# Mutating a helical minibinder against a bacterial DNA methyltransferase

The surface covered by this minibinder came from two stretches of the target. One was a helix near the N-terminus, rich in basic and polar side chains. The other, much later in the sequence, was a more hydrophobic helix and the loop after it. The target was a DNA methyltransferase from the Terrabacteria group, possibly just one domain of it.

Target sequence: MNRKTLFNRYLLNLTEVARRGDAREESFYTSLEDLLEQVAQATGRAHVHVTTLPKSTEAGNPDFRLWNGTDSIIGYIEAKNPVQENLDHIETSEQLHRYRWTFPNLILTNFLEFRLYRDGELVDSVLAARPYVLNQLRAAPPLENADKLWDLLERALAESK

Starting binder: SMELEKQLEELMEKLDEQMDEIAEQFKNKGKSKEELYKFLKKWFDDQAIVKVEDFKEKGYDPEEVKNALKKFFREVIEEKLNQ

Computed backbone of the complex, before any changes:
């Protein structure tokens, strides 16, 4: 399966979830888990697992953990509802600042834009699709930047040195 | 086959409805016909990539599906731009 097919299936899945009514942030988690597992398999990293972290309420844990399947954490993901179209406010929040400097490999996403941080610094950012198409037009947003998204996700799934 | 034709008709009806909704939104926002065409073409091509693969996985000829979807787009696009 090629990159464009994989990413467009992801975007269609997000759209189906969004169209079902009272979607909340966690309603989209399965779509992202499926995407990451498929990229992991396609890049020879079938041993990598995506785990939704349990019930972080006020403790400040990110929503997802990337694990090598044996003994090492690869990184974390903080996900926001796609209606949060501007991640700049999230990026500058106290919570995200703490995450960036606590976790050496972190993704911030609203499921459509992905920002990769390494050791607290932003090292890559990709807009895969326009949130307004999903939120306002209630349609599958056209895919953008497929190769850059692939490269970002592959870097995120790679084990650190 | 008759089953393929039936499934393609159902898909095309859904795509037609979605294209109508998009065109209405673009009209309400004052977007030009050129903006609408560029959006619908990209949107439709992205839909087609997934649907062609879905039908291939069911055992249908992907080129037959691809050609049918291209024909459908050509037949309806002028109507969407002018509504």
């Amino acid at each position: 399966m090629n990159r464009k097919t994989l990413f467009n299936r992801y975007l269609l899945n997000l759209t189906e979830v969004a169209r079902r009514g009272d979607a909340r942030e966690e309603s989209f988690y399965t779509s992202l888990e499926d995407l990451l597992e498929q990229v992991a398999q396609a890049t020879g990293r079938a041993h990598v697992h995506v785990t939704t972290l349990p019930k972080s309420t006020e403790a400040g844990n990110p929503d997802f953990r990337l694990w090598n399947g044996t003994d090492s954490i690869i990184g974390y993901i903080e996900a926001k509802n796609p209606v949060q179209e501007n991640l700049d406010h999230i990026e500058t929040s106290e919570q995200l600042h703490r995450y960036r400097w606590t976790f050496p490999n972190l993704i911030l996403t609203n499921f459509l834009e992905f920002r990769l941080y390494r050791d607290g610094e932003l090292v890559d950012s990709v807009l895969a699709a326009r949130p307004y198409v999903l939120n306002q037009l209630r349609a599958a947003p056209p895919l953008e930047n497929a190769d850059k998204l692939w490269d970002l996700l592959e870097r995120a799934l790679a084990e650190s040195k | 086959s008759m089953e393929l034709e039936k499934q393609l008709e159902e898909l095309m009806e859904k795509l037609d409805e979605q294209m109508d909704e998009i065109a209405e939104q673009f009209k309400n926002k004052g977007k030009s016909k050129e903006e609408l065409y560029k959006f619908l073409k990209k949107w439709f091509d992205d839909q087609a990539i997934v649907k062609v693969e879905d039908f291939k996985e069911k055992g249908y000829d992907p080129e037959e599906v691809k050609n049918a979807l291209k024909k459908f787009f050509r037949e309806v696009i002028e109507e969407k731009l002018n509504q």

Nothing here was measured: all structures and binding outcomes were computed predictions.

In the starting model, binder helix 1 lay against the target's R19, Q136, L137 and A139. Helix 2 ran from the target's V133, L137, P142 and L143 across to K4, T5, N8, R9 and L12. All mutations were in the binder, and each mutant was built on and compared with the baseline, the best design up to that point.

## Q18->L

With Q18->L in place, the target was predicted to be engaged less well than by the baseline. Glutamine at this helix 1 position only grazed the target's R19, and so did leucine, so the contacts did not explain the loss. Possibly a hydrocarbon was a poorer neighbour than an amide for the charged arginine. The starting design remained the baseline.

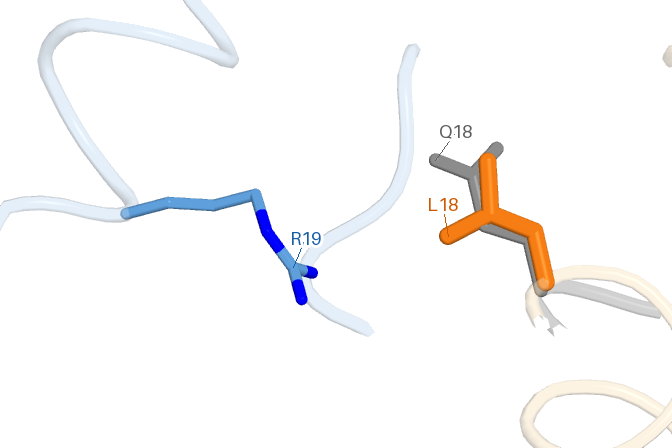
Q18->L beside the target's R19, with the old side chain in gray, the new one in orange and target residues in blue. The close-ups each come from a single predicted structure, whose polar contacts are dashed; the discussion ignores those that don't recur across predictions.

## K29->N, D46->N and E53->D

When K29->N, D46->N and E53->D were introduced, predicted binding weakened. In helix 1, K29 had hydrogen-bonded to the target's Q136, whereas the shorter asparagine made no lasting contact. In helix 2, N46 still rested on the target's N8 but lacked the aspartate's hydrogen bond to the L143 backbone. D53 stayed against the target's T5 and added a salt bridge to R9.

Elsewhere, the binder's K42 lost its hydrogen bond to the target's L143 backbone, and E57 its salt bridge to R9. These losses probably outweighed the new ion pair, and the mutant was dropped.

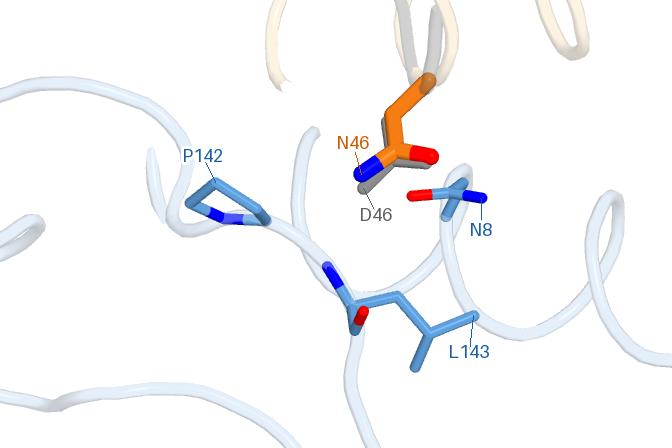
D46->N with the target's N8, P142 and L143.

## E21->R, Q25->N and V50->T

In silico, the affinity of the E21->R, Q25->N, V50->T mutant fell far below the baseline's. It could not be placed reliably on the target, leaving only the old contacts to reason from. In helix 1, E21 had paired with the target's R19, which an arginine might repel, and Q25 had leaned on L137. In helix 2, V50 had nestled against the target's N8, R9 and L12, where threonine would replace a methyl with a hydroxyl. Any of these could have hurt, and none was kept.

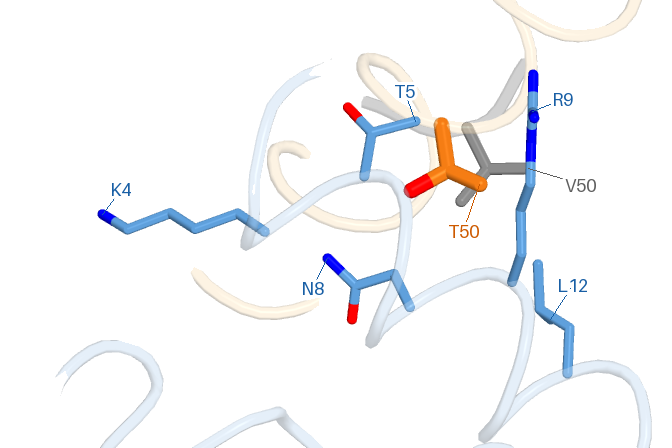
V50->T with the target's K4, T5, N8, R9 and L12.

## D46->L, E53->V and E57->L

With D46->L, E53->V and E57->L, the modelled association seemed to deteriorate sharply. No trustworthy complex emerged. Previously, D46 had bonded to the target's L143 backbone, E53 had lain on T5, and E57 had paired with R9. Stripping these carboxylates from helix 2 removed hydrogen-bonding groups and negative charge opposite a basic surface, a plausible reason for the decline. The baseline stood.

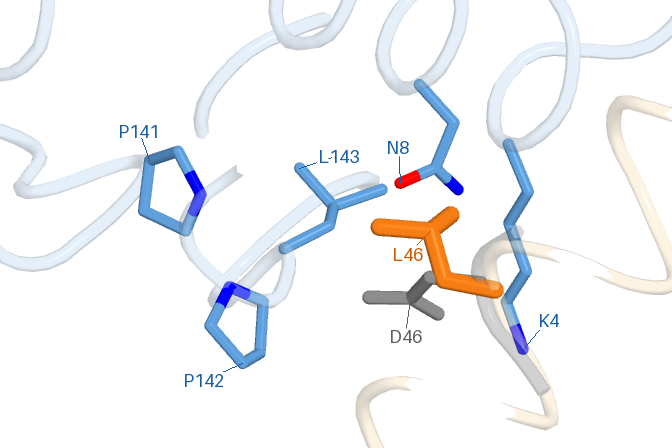
D46->L, laid onto the earlier design's pose, with the target's K4, N8, P141, P142 and L143.

## Q18->E, I49->L and E57->K

The binder with Q18->E, I49->L and E57->K was predicted to outbind the baseline. E18 turned a glancing contact with the target's R19 into a salt bridge. In helix 2, L49 kept the isoleucine's packing on the target's K4 but not on T5, while K57 replaced a salt bridge to R9 with a nearby positive charge.

The new pair with R19 was the most obvious benefit, and would fit the failure of leucine at position 18 to help, but it was not tested alone. All three mutations entered the baseline, including the awkward-looking lysine.

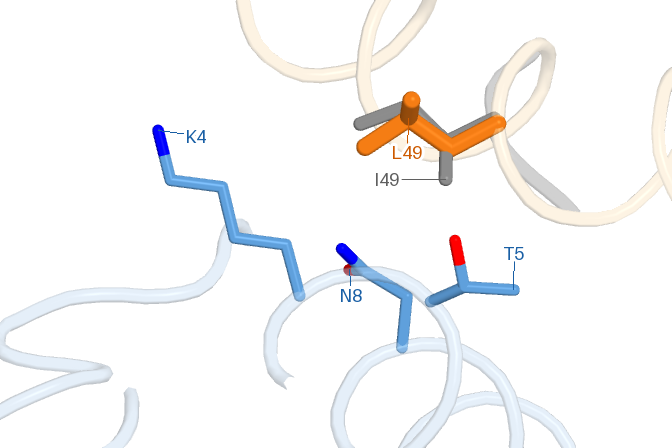
I49->L with the target's K4, T5 and N8.

## Q7->K

The computed binding call for Q7->K was essentially no change. Neither residue at this early helix 1 position made a persistent contact with the target, so the extra charge presumably had little to act on. The baseline kept Q7.

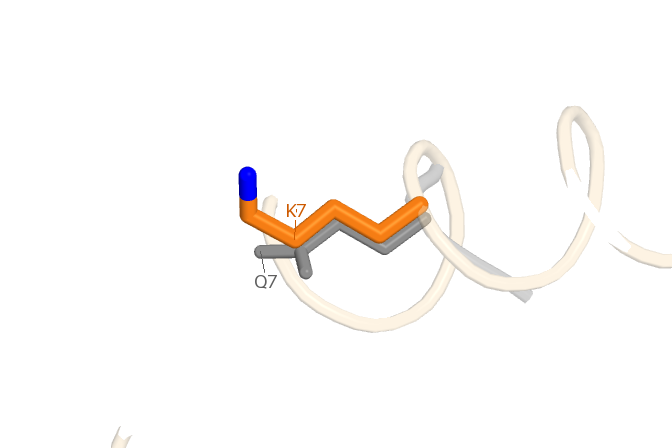
Q7->K, with no target residue close enough to be drawn.

## K29->W, W43->V and V50->I

With K29->W, W43->V and V50->I in place, predicted engagement of the target was far worse than for the baseline. The binding mode was too uncertain to read. Tryptophan would replace the lysine's hydrogen bond to the target's Q136 with a bulky ring, and isoleucine might crowd the valine's site against N8, R9 and L12. W43, in helix 2, had only brushed the target's A139, A140 and P142, but its ring may have supported the binder's own fold. The mutant was discarded.

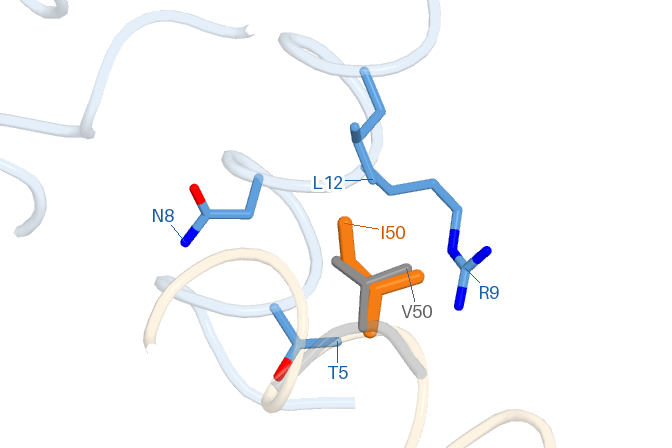
V50->I, laid onto the earlier design's pose, with the target's T5, N8, R9 and L12.

## M12->E, K51->I and E53->D

When M12->E, K51->I and E53->D were introduced, predicted binding improved. Positions 12 in helix 1 and 51 in helix 2 had no consistent target contact before or after. D53 preserved the packing on the target's T5 and gained a salt bridge to R9, as it had in the earlier mutant, suggesting that the shorter side chain positioned its carboxylate better.

The other two mutations made the binder more negative and could have helped indirectly, so the credit could not be divided. This mutant became the baseline.

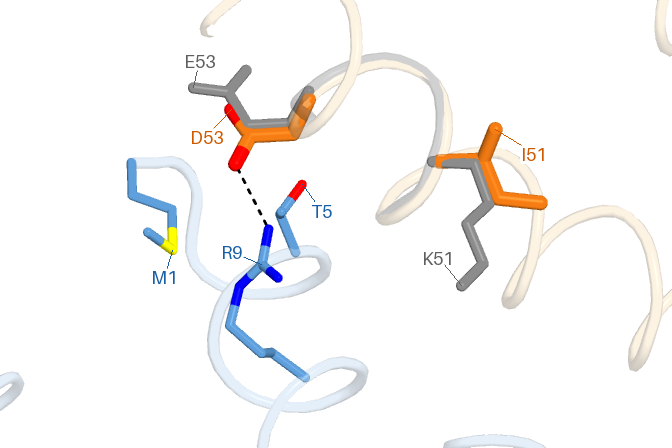
E53->D and K51->I with the target's M1, T5 and R9.

## K29->R, K42->Q and D54->E

The in silico affinity of the K29->R, K42->Q, D54->E mutant declined steeply relative to the baseline. These looked like mild substitutions, yet they gave no dependable model of the complex. K29 by then only skimmed the target's Q136 and L137. In helix 2, however, K42 had packed on the target's P142 and bonded to the L143 backbone, and D54 had paired with R9. Those interactions may have needed a particular reach or charge. The baseline was unchanged.

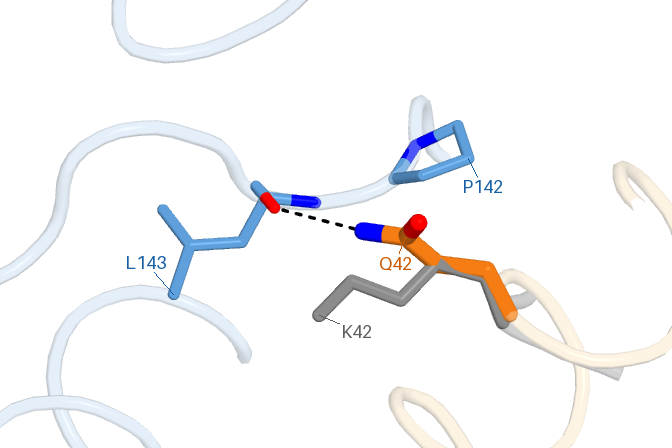
K42->Q with the target's P142 and L143.

## I22->K

With I22->K alone, the predicted association seemed to deteriorate severely. The isoleucine in helix 1 had packed against the target's A139, and the lysine mutant found no convincing placement. A charged group was probably hard to accommodate in this nonpolar contact, though it might also have disturbed the binder's own packing. I22 stayed.

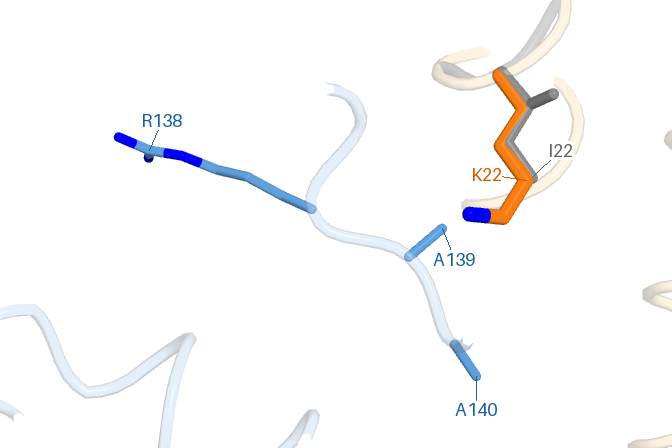
I22->K, laid onto the earlier design's pose, with the target's R138, A139 and A140.

## E18->Q, D53->E and K57->P

The binder with E18->Q, D53->E and K57->P was predicted to underperform the baseline by a wide margin. Q18 lost the salt bridge to the target's R19, although the binder's E21 picked one up. E53 lay on the target's M1 and T5 but no longer paired with R9, and the binder's Q25 lost a hydrogen bond to the L137 backbone.

P57 removed the like charge near the target's R9 but made no stable contact, and proline may have strained helix 2. The result was consistent with E18 and D53 mattering, without proving it. Nothing was carried forward.

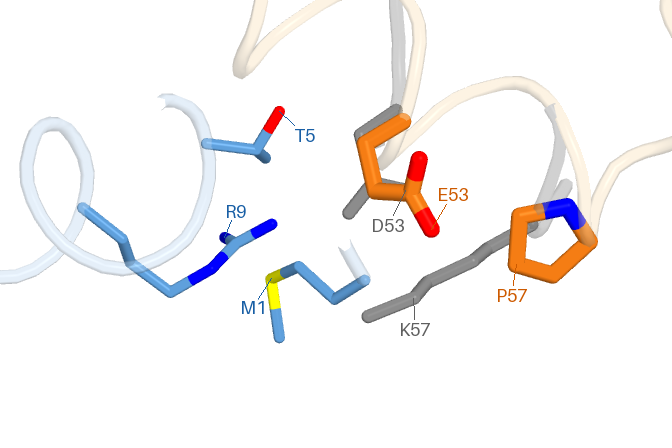
D53->E and K57->P with the target's M1, T5 and R9.

## D46->N

The computed call for D46->N by itself was a large loss. As before, asparagine kept the packing on the target's N8 and lost the hydrogen bond to the L143 backbone. The two side chains are nearly the same size, which pointed to the carboxylate, probably as a stronger hydrogen-bond acceptor and perhaps also for its charge. That reading fitted the earlier mutants carrying asparagine or leucine here, and D46 was retained.

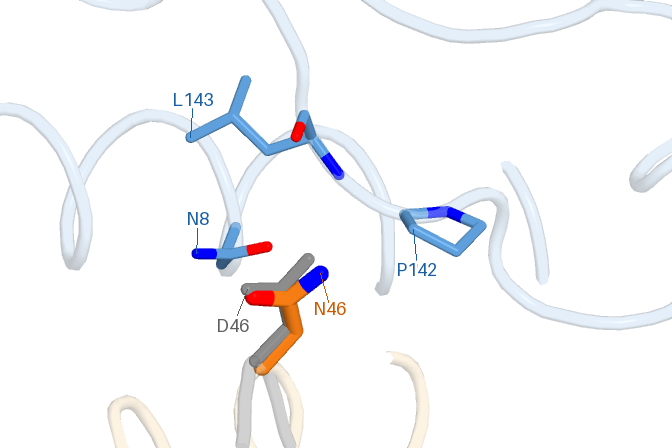
D46->N with the target's N8, P142 and L143.

## E18->F, F26->I and L49->S

With E18->F, F26->I and L49->S in place, the target was predicted to be engaged far less well than by the baseline. No firm binding geometry was obtained. Phenylalanine could not replace the salt bridge to the target's R19, and serine offered little to match the leucine's packing on K4. F26, in helix 1, had only a marginal contact with the target's L137, so any cost there may have been internal to the binder. The mutant was set aside.

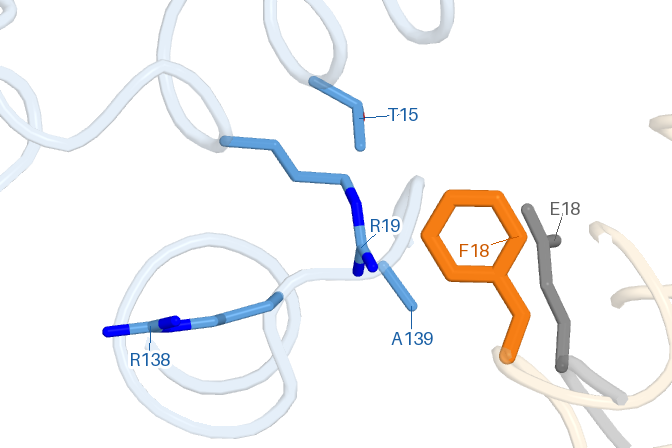
E18->F with the target's T15, R19, R138 and A139.

## Q25->W, K42->F and W43->L

When Q25->W, K42->F and W43->L were introduced, predicted binding weakened greatly. The binder's position on the target was left unresolved. Q25 had packed on the target's L137 and bonded to its backbone, K42 had held P142 and the L143 backbone, and W43 had lightly touched that same loop. Phenylalanine could not supply the lysine's hydrogen bond, but with three substantial changes, no single one could be blamed. The baseline held.

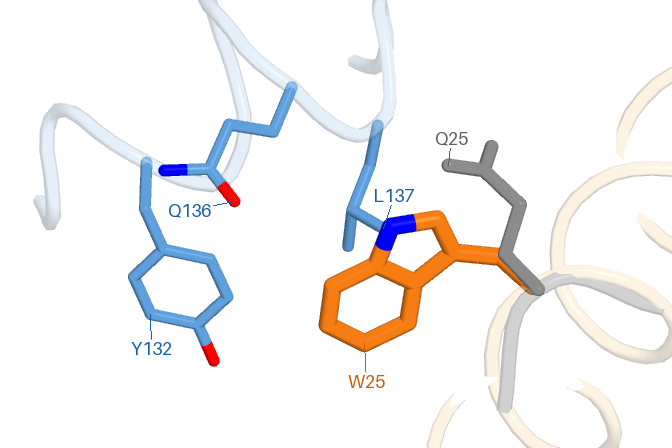
Q25->W, laid onto the earlier design's pose, with the target's Y132, Q136 and L137.

## Q25->F

In silico, the Q25->F mutant's affinity improved over the baseline. The ring gave up the glutamine's hydrogen bond to the target's L137 backbone but packed across Y132, Q136 and L137. The binder's I22 also shifted its contact from the target's A139 to L137.

Broader nonpolar contact apparently more than paid for the lost bond. Asparagine and tryptophan here had appeared only alongside other mutations, so their own effects remained unknown. F25 joined the baseline.

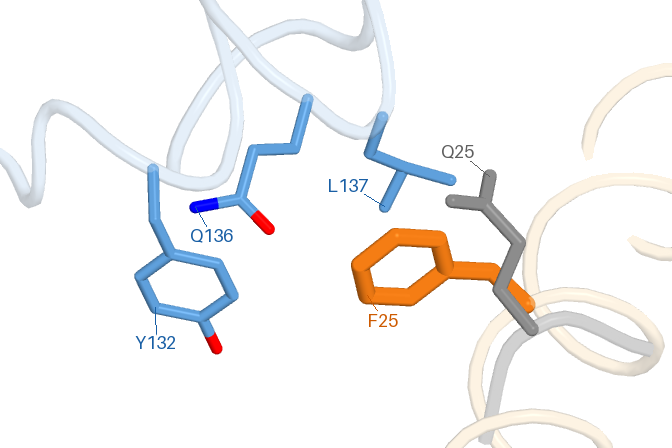
Q25->F with the target's Y132, Q136 and L137.

## F26->I, F39->Y and D54->K

With F26->I, F39->Y and D54->K, the computed association seemed to deteriorate drastically. The model gave no credible arrangement of the two chains. F39, in helix 2, had sat against the target's V133, L137 and P142, a hydrophobic site that might not welcome a hydroxyl. K54 would put a positive charge where aspartate had paired with the target's R9, while F26 had only grazed Y132. The causes could not be separated, and the mutant was not kept.

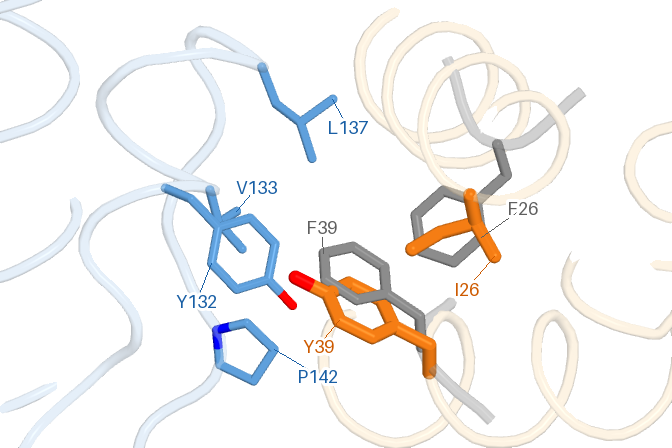
F39->Y and F26->I with the target's Y132, V133, L137 and P142.

## What this target wants from a binder

The best design was the Q25->F mutant, which carried M12->E, Q18->E, Q25->F, I49->L, K51->I, E53->D and E57->K. Its interface was modelled with confidence, and it was predicted to bind far better than the starting design.

Final binder: SMELEKQLEELEEKLDEEMDEIAEFFKNKGKSKEELYKFLKKWFDDQALVIVDDFKKKGYDPEEVKNALKKFFREVIEEKLNQ

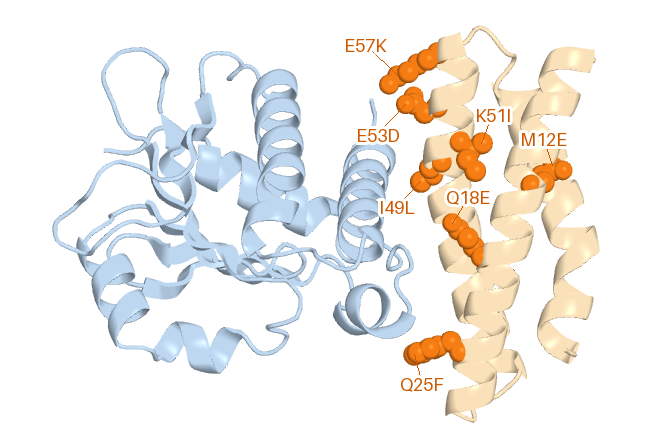
The final complex, with the target in pale blue, the binder in pale orange and side chains that differ from the start as orange spheres.

The predictions favored nonpolar side chains over the target's Y132, V133, L137 and P142, supplied by the binder's I22, F25 and F39. Along the N-terminal helix, the favored design set L49 against the target's K4, and compact V50 against N8, R9 and L12.

They also favored acids facing the target's arginines: E18 for R19, and D53 and D54 for R9. The binder's K57 was tolerated near R9 but never shown to help. The backbone of the target's L143 was best served by hydrogen bonds from the binder's D46 and K42.

The clearest things to avoid, from single mutations, were lysine at binder position 22, asparagine at 46 and, less severely, leucine at 18. Mutants altering K42, W43, F26, V50 or D54 also had much weaker predicted binding, but always carried other changes, so those warnings were less certain.